# Fitting a nanobody to an EF-Tu-like domain

A binder at this site faces a mixed chemical problem: β-strands expose aromatic and aliphatic side chains, while charged and polar groups lie among them and in the adjoining loops. Covering the greasy parts means finding partners for any polar groups buried along the way. The target is a translation elongation factor EFTu-like domain-containing protein from the Patescibacteria group, and the binder is a nanobody. All structures and binding changes here are computed predictions, not measurements.

Target sequence: MVEKKETTPGEEIGKVIHYFGKAMVAVVRLTGNLAVGDTVKIMRDEEEREEKVESMQVDHQPVESGKAGDEVAIKVSSPTKEGAVVYKIA

Starting nanobody: QVQLVESGGGLVRPGGSLRLSCAASGSTSDLSGMGWYRQAPGKQRELVARITILGRTRYADSVKGRFTISRDNAKNAVYLQMNSLKPEDTAVYYCNAHEAYDLDTHYWGQGTQVTVSS

Modelled complex:
Amino acid sequence: MVEKKETTPGEEIGKVIHYFGKAMVAVVRLTGNLAVGDTVKIMRDEEEREEKVESMQVDHQPVESGKAGDEVAIKVSSPTKEGAVVYKIA
Amino acid sequence: QVQLVESGGGLVRPGGSLRLSCAASGSTSDLSGMGWYRQAPGKQRELVARITILGRTRYADSVKGRFTISRDNAKNAVYLQMNSLKPEDTAVYYCNAHEAYDLDTHYWGQGTQVTVSS
Repeated sequence: MVEKKETTPGEEIGKVIHYFGKAMVAVVRLTGNLAVGDTVKIMRDEEEREEKVESMQVDHQPVESGKAGDEVAIKVSSPTKEGAVVYKIA
Repeated sequence: QVQLVESGGGLVRPGGSLRLSCAASGSTSDLSGMGWYRQAPGKQRELVARITILGRTRYADSVKGRFTISRDNAKNAVYLQMNSLKPEDTAVYYCNAHEAYDLDTHYWGQGTQVTVSS
């Protein structure tokens, strides 16, 4: 029996638009701000997961933050589906 | 582990057109960007055009409006349509690719010669 975790999603800041399986990198189209050090929740269907943003890339360049309209690449801990919604929770 | 093979170069008169193709083979699933660079004799290699797997493009100012980059993700191929060619476009054109998140590794093709001459 799996106990359901109740959390407030936080501010929606983007959606996953692509996933690179060898690198385990999700590309997120931002609709809000995201920075290195933030924690996000990535949610789709039956899957939800927290990820700390330890590094970010935009256009194959390291950046410390991204803003609405950017496509940011971040490392994730498991396969992540396109269309997953990304929330900033810390 | 990724091989890039260019084709489509040749000799063309000013004002003419050429279409370059580049096919990627091998472990291609994590290629995030592909594009074209060129190098004329005695000059540094320069970016011509890049395109991401998501379709975002970037062009050198000298080719904007004349060149169009496109990408077929299913075939792992990138194309460069070169219109209104000028003698200044004469160079060896190299296909380039890189994997997601990897800042150090780039893959290069062998190059294809483009010569624009009267």

Numbering runs sequentially along each chain, without an antibody scheme. Each trial modifies the incumbent, the best design so far, and is compared with it. Target residues are labelled as such; all others belong to the nanobody.

## CDR1 and CDR2 at the loop and strand edges

The first trial, p.Ser29Tyr, replaces a CDR1 serine that only grazes target Phe20 and Lys22. The variant comes out far behind in the prediction. No reliable bound arrangement emerges, perhaps because a large ring cannot fit here without disturbing the loop.

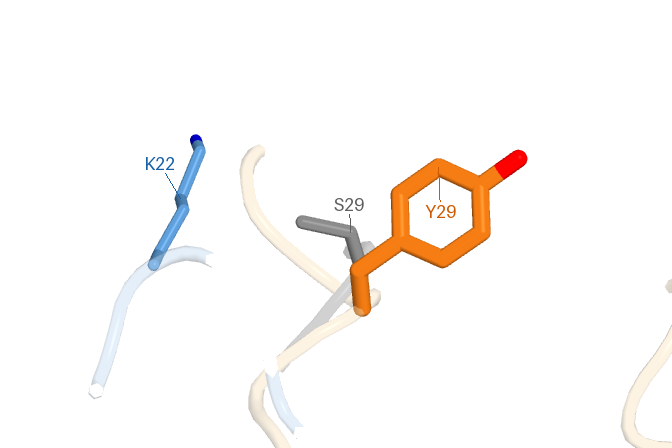
Close-up of p.Ser29Tyr with target Lys22, showing the old side chain in gray, the new one in orange and the target in blue. Only one of the repeated predictions is pictured each time, with dashes for its possible hydrogen bonds; the discussion ignores those that don't recur across predictions.

In CDR2, p.Arg56His changes an arginine that packs against and forms a salt bridge with target Glu71, but also lies near the like-charged target Arg29. Predicted binding is about the same, so the incumbent stays. Histidine packs against and hydrogen-bonds to target Glu71; relief from repulsion may offset the lost salt bridge.

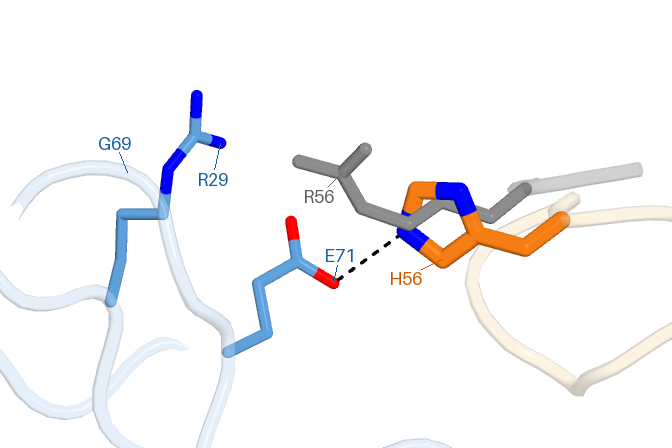
The p.Arg56His substitution with target Arg29, Gly69 and Glu71.

The p.Asp30Glu substitution lengthens a CDR1 residue that rests against target Phe20 and Lys22 and hydrogen-bonds to the backbone of target Gly21, Lys22 and Ala23. The calculation has no real preference, and aspartate stays. Glutamate keeps these contacts, presumably because it offers the same carboxylate, although Ile53 loses target Phe20 and Arg56 loses both its charge interactions.

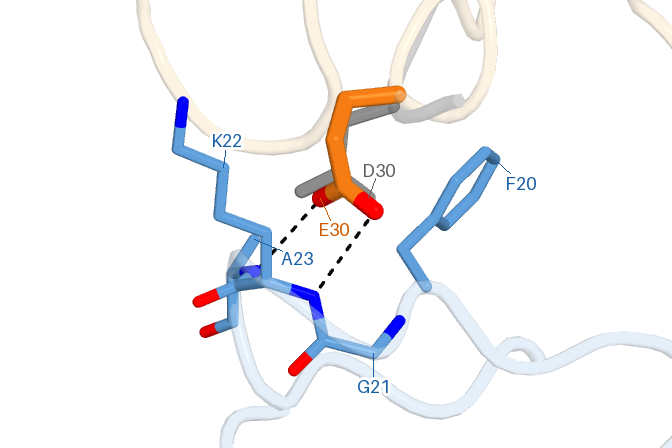
The p.Asp30Glu substitution with target Phe20, Gly21, Lys22 and Ala23.

## CDR3 around target Gln57

Leu103 nestles against target Gln57, His60 and Pro62, and p.Leu103Trp enlarges it. By the model, this variant is much less likely to bind. Its position on the target becomes uncertain, suggesting that a rigid indole fits poorly where the branched leucine sits.

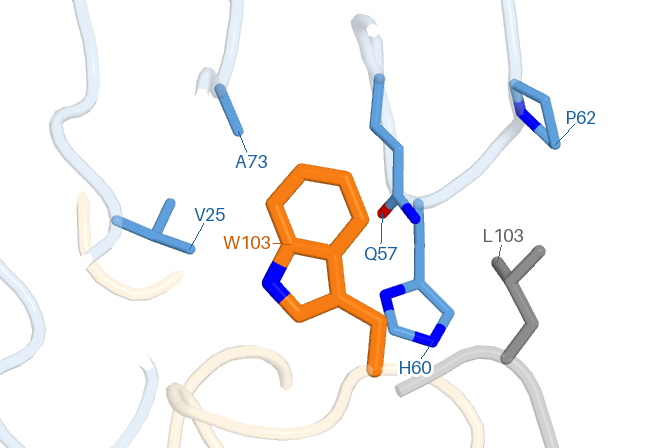
The p.Leu103Trp variant overlaid on the incumbent's pose, with target Val25, Gln57, His60, Pro62 and Ala73.

The next trial combines p.Tyr101Leu with p.Leu103Tyr, exchanging Leu103 with its CDR3 neighbor. Tyr101 lies against target Val25, Gln57, Ala73, Ile74 and Lys75, and hydrogen-bonds to target Ser55 and, through its own backbone, target Gln57. The exchange is strongly disfavored by the calculation, which finds no dependable complex. Leucine cannot reproduce tyrosine's hydroxyl bonds, and a ring at 103 may again fit badly, but the two effects cannot be separated.

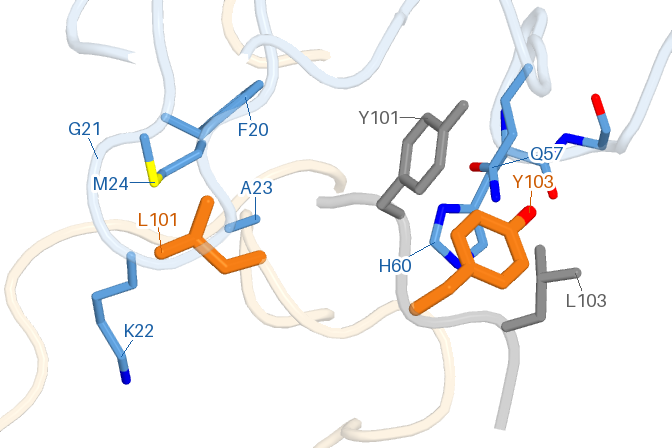
The p.Tyr101Leu and p.Leu103Tyr variant overlaid on the incumbent's pose, with target residues including Phe20, Lys22, Gln57 and His60.

## Beside target Phe20 and Lys22

With p.Ser32Thr, a methyl group is added to a CDR1 serine that touches target Phe20. The variant is predicted to bind worse. It has no well-defined placement; branching close to the backbone may crowd the space beside the target ring.

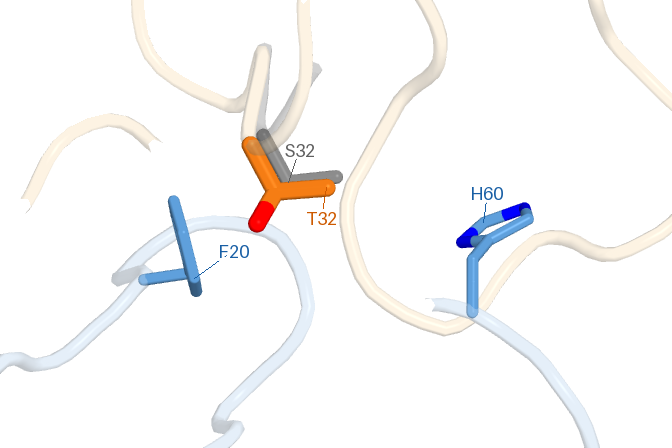
The p.Ser32Thr substitution with target Phe20 and His60.

In CDR3, p.Glu99Lys reverses the charge of a residue that forms a salt bridge with target Lys22. This comes out ahead in the prediction and becomes the incumbent. Lys99 gives up the salt bridge and merely brushes target His60, so its contacts do not explain the gain. An exposed salt bridge can be worth little, since water already satisfies both charges.

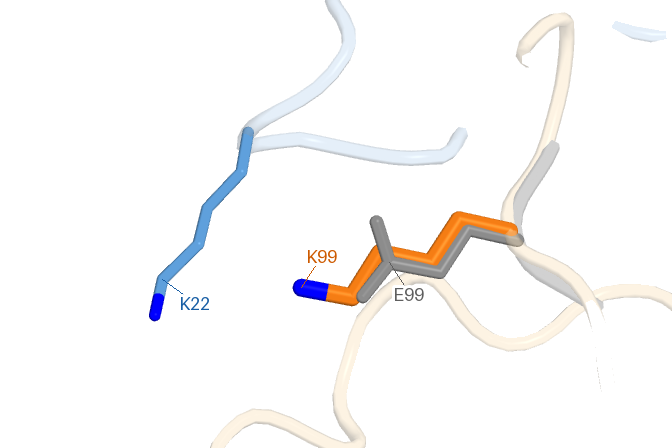
The p.Glu99Lys substitution with target Lys22.

## CDR2 along the target's strands

The p.Leu54Val substitution shortens a side chain that contacts target Ile17 and His18 in the incumbent. It is predicted to bind better and is carried forward alongside Lys99. Valine keeps only the contact with target Ile17. The compact side chain may let CDR2 settle more comfortably, though the contacts alone show no advantage.

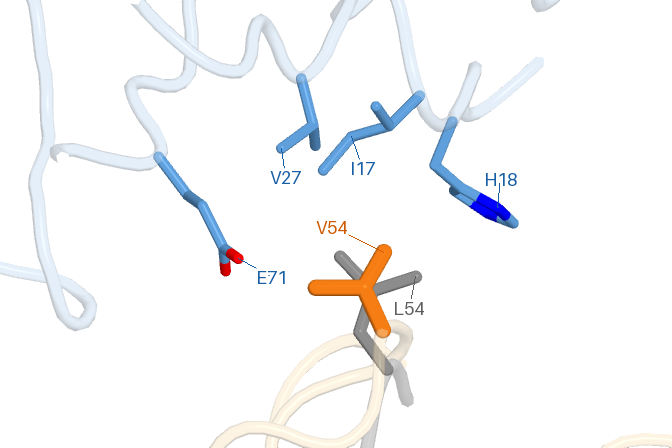
The p.Leu54Val substitution with target Ile17, His18, Val27 and Glu71.

Next door, p.Ile53Thr alters the residue lying against target His18 and Phe20. This is expected to hurt badly. The model cannot place the variant with confidence. Threonine keeps the branching but is smaller and polar, so it probably covers the two rings poorly.

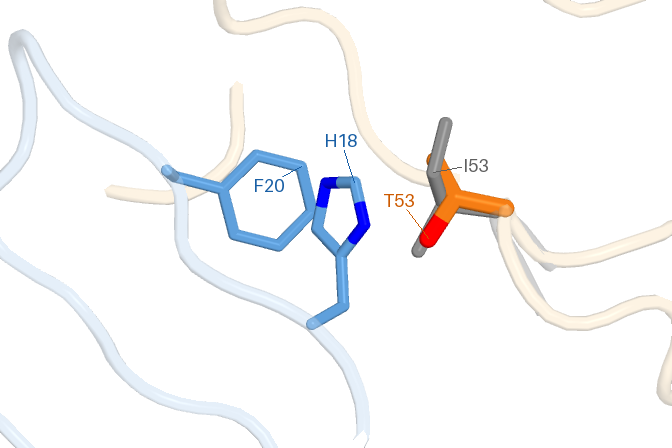
The p.Ile53Thr variant overlaid on the incumbent's pose, with target His18 and Phe20.

One trial pairs p.Ser27Gln, at a CDR1 position with no consistent target contact, with p.Arg56Lys, at the salt bridge to target Glu71. The prediction is essentially level, and neither is kept. Gln27 also makes no lasting contact, while Lys56 touches target Glu71 without the salt bridge. As with histidine, that ion pair appears dispensable.

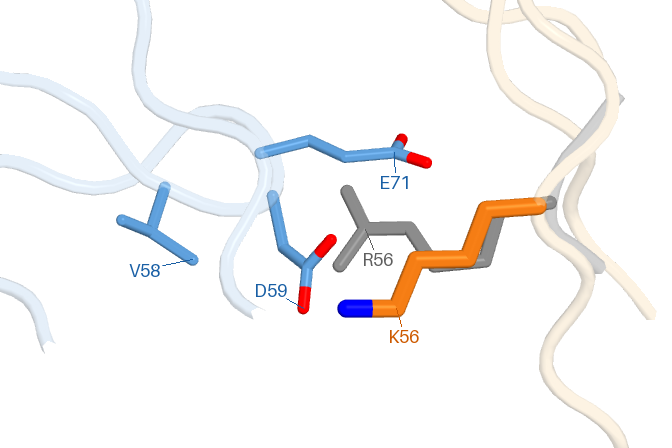
The p.Arg56Lys substitution with target Val58, Asp59 and Glu71.

## The polar and packing contacts of CDR1 and CDR3

The combination of p.Asp30Tyr and p.Tyr101Glu changes both the aspartate bonded to the target's Gly21–Ala23 backbone and the tyrosine spread across the strands around target Ala73. The pair falls far behind in the prediction, with no credible bound geometry. One substitution removes a carboxylate from backbone partners and the other puts a charge onto a partly nonpolar surface. Either could be responsible.

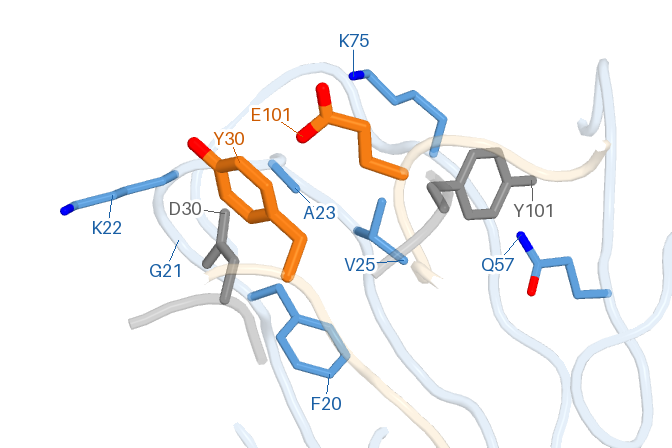
The p.Asp30Tyr and p.Tyr101Glu substitutions with target residues including Phe20, Lys22, Val25, Gln57 and Lys75.

With p.Leu103Arg, the leucine against target Gln57, His60 and Pro62 becomes long and charged. The variant is predicted to bind far worse and does not settle into a clear complex. Taken with tryptophan, this suggests that the spot suits a moderately sized nonpolar group.

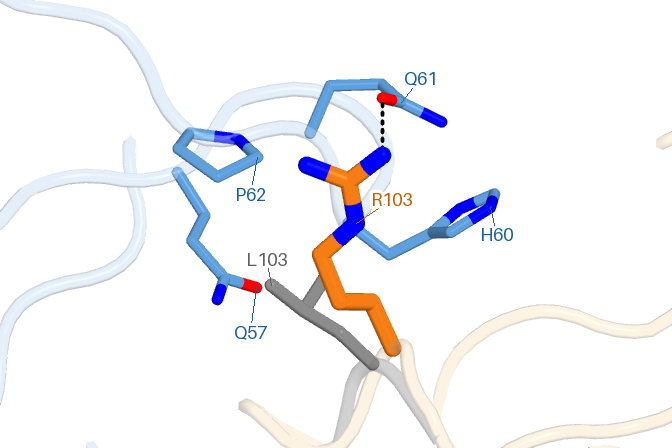
The p.Leu103Arg substitution with target Gln57, His60, Gln61 and Pro62.

The same p.Leu103Arg is then joined by p.His98Lys, replacing a CDR3 histidine that packs against and hydrogen-bonds to target His60. The calculation heavily disfavors the pair, again leaving the binding geometry unresolved. Arg103 alone already does this, so little can be learned about Lys98.

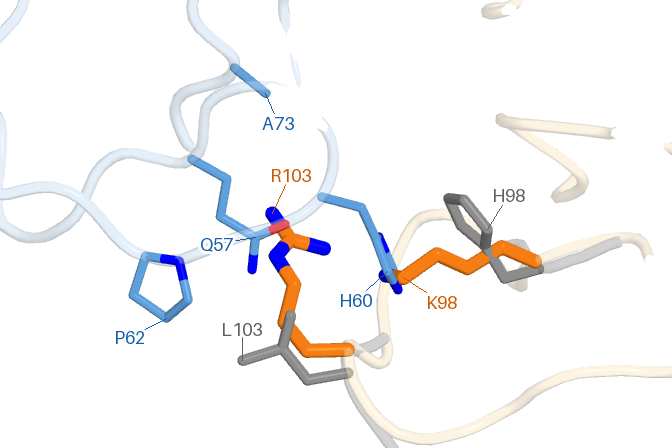
The p.His98Lys and p.Leu103Arg variant overlaid on the incumbent's pose, with target Gln57, His60, Pro62 and Ala73.

The p.Asp30Asn substitution keeps the size of the residue bonded to the target's Gly21–Ala23 backbone but removes its charge. By the model, binding becomes far less likely, and no trustworthy arrangement is found. A carboxylate can accept hydrogen bonds from several backbone NH groups, whereas asparagine turns one acceptor into a donor. Since glutamate is tolerated, the acidic group seems to matter more than its reach.

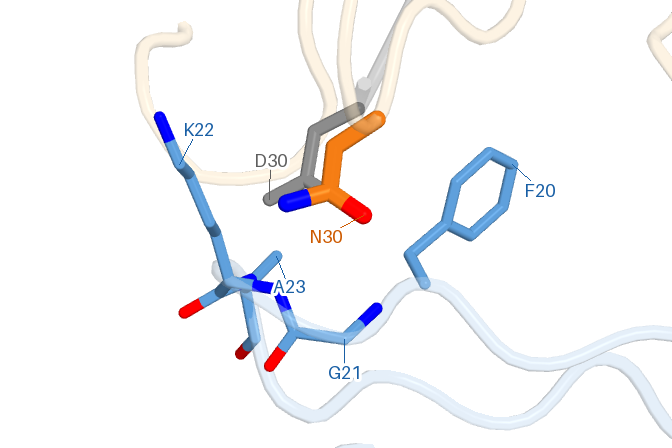
The p.Asp30Asn variant overlaid on the incumbent's pose, with target Phe20, Gly21, Lys22 and Ala23.

## Between target Phe20 and His60

Two substitutions come together in p.Ser32Ala, at the contact with target Phe20, and p.His98Arg, at the hydrogen bond to target His60. The calculation favors the pair, and both enter the incumbent. Ala32 still touches target Phe20, and Arg98 lies against target His60 without the hydrogen bond. Elsewhere, the Gly33 backbone now bonds to target His60, while target Asp59 gains a salt bridge from Arg50 and packing from Thr52. The nanobody may seat more snugly against this loop, but neither substitution can be credited alone.

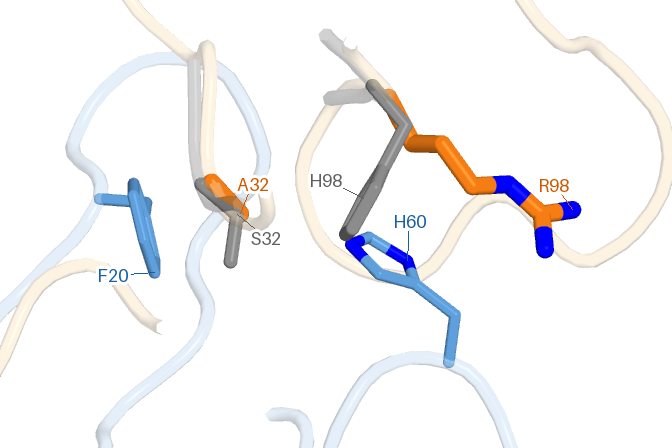
The p.Ser32Ala and p.His98Arg substitutions with target Phe20 and His60.

Adding p.Gly33Ser and p.Ala100Thr enlarges that glycine, bonded to target His60, and a CDR3 alanine touching target Phe20. Predicted binding hardly moves, and the incumbent stands. Ser33 hydrogen-bonds to and packs against target His60, Thr100 additionally reaches target Val25, and Val54 and Arg56 gain packing. However, Thr52 loses target Asp59, Asp30 loses its bond to target Lys22, and Tyr101 loses its backbone bond to target Gln57. Gains and losses plausibly cancel.

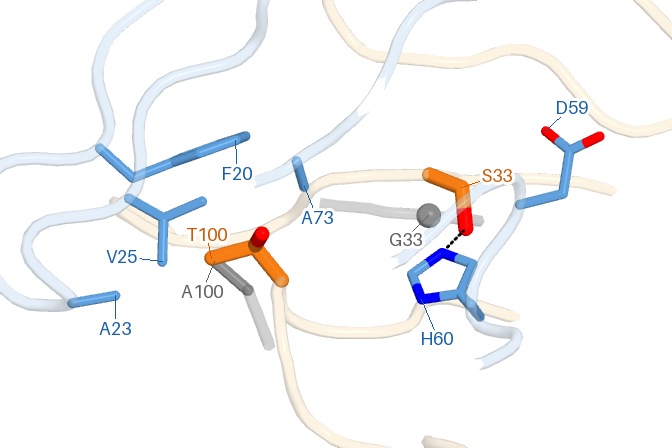
The p.Gly33Ser and p.Ala100Thr substitutions with target residues including Phe20, Val25, Asp59 and His60.

## The assembled interface

The best design carries p.Ser32Ala, p.Leu54Val, p.His98Arg and p.Glu99Lys. It is predicted to bind far better than the starting nanobody, although confidence in its modelled interface is only moderate.

Final nanobody: QVQLVESGGGLVRPGGSLRLSCAASGSTSDLAGMGWYRQAPGKQRELVARITIVGRTRYADSVKGRFTISRDNAKNAVYLQMNSLKPEDTAVYYCNARKAYDLDTHYWGQGTQVTVSS

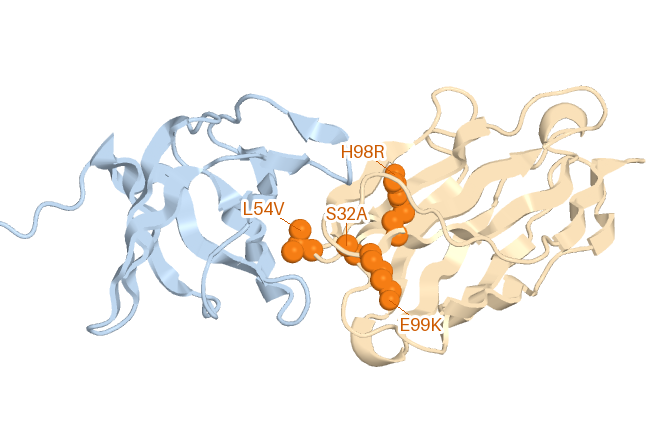
The whole final complex, with the target in pale blue, the nanobody in pale orange and the side chains that differ from the start as orange spheres.

The predictions favor a carboxylate at position 30 for the target's Lys22–Ala23 backbone, a hydrophobic isoleucine at 53 against target His18 and Phe20, and leucine at 103 against target Gln57, His60 and Pro62. Tyr101, which combines broad packing with hydrogen bonds, also looks worth preserving, though it is only ever changed alongside another residue.

Around these contacts, the model prefers valine at 54, lysine over glutamate at 99, and Ala32 together with Arg98. In that setting, Arg50 and Arg58 both pair with target Asp59, while position 56 appears tolerant of other polar or basic side chains. The changes to avoid, by these predictions, are a bulky ring at 29, threonine at 32 or 53, loss of the charge at 30, and a large aromatic or charged side chain at 103.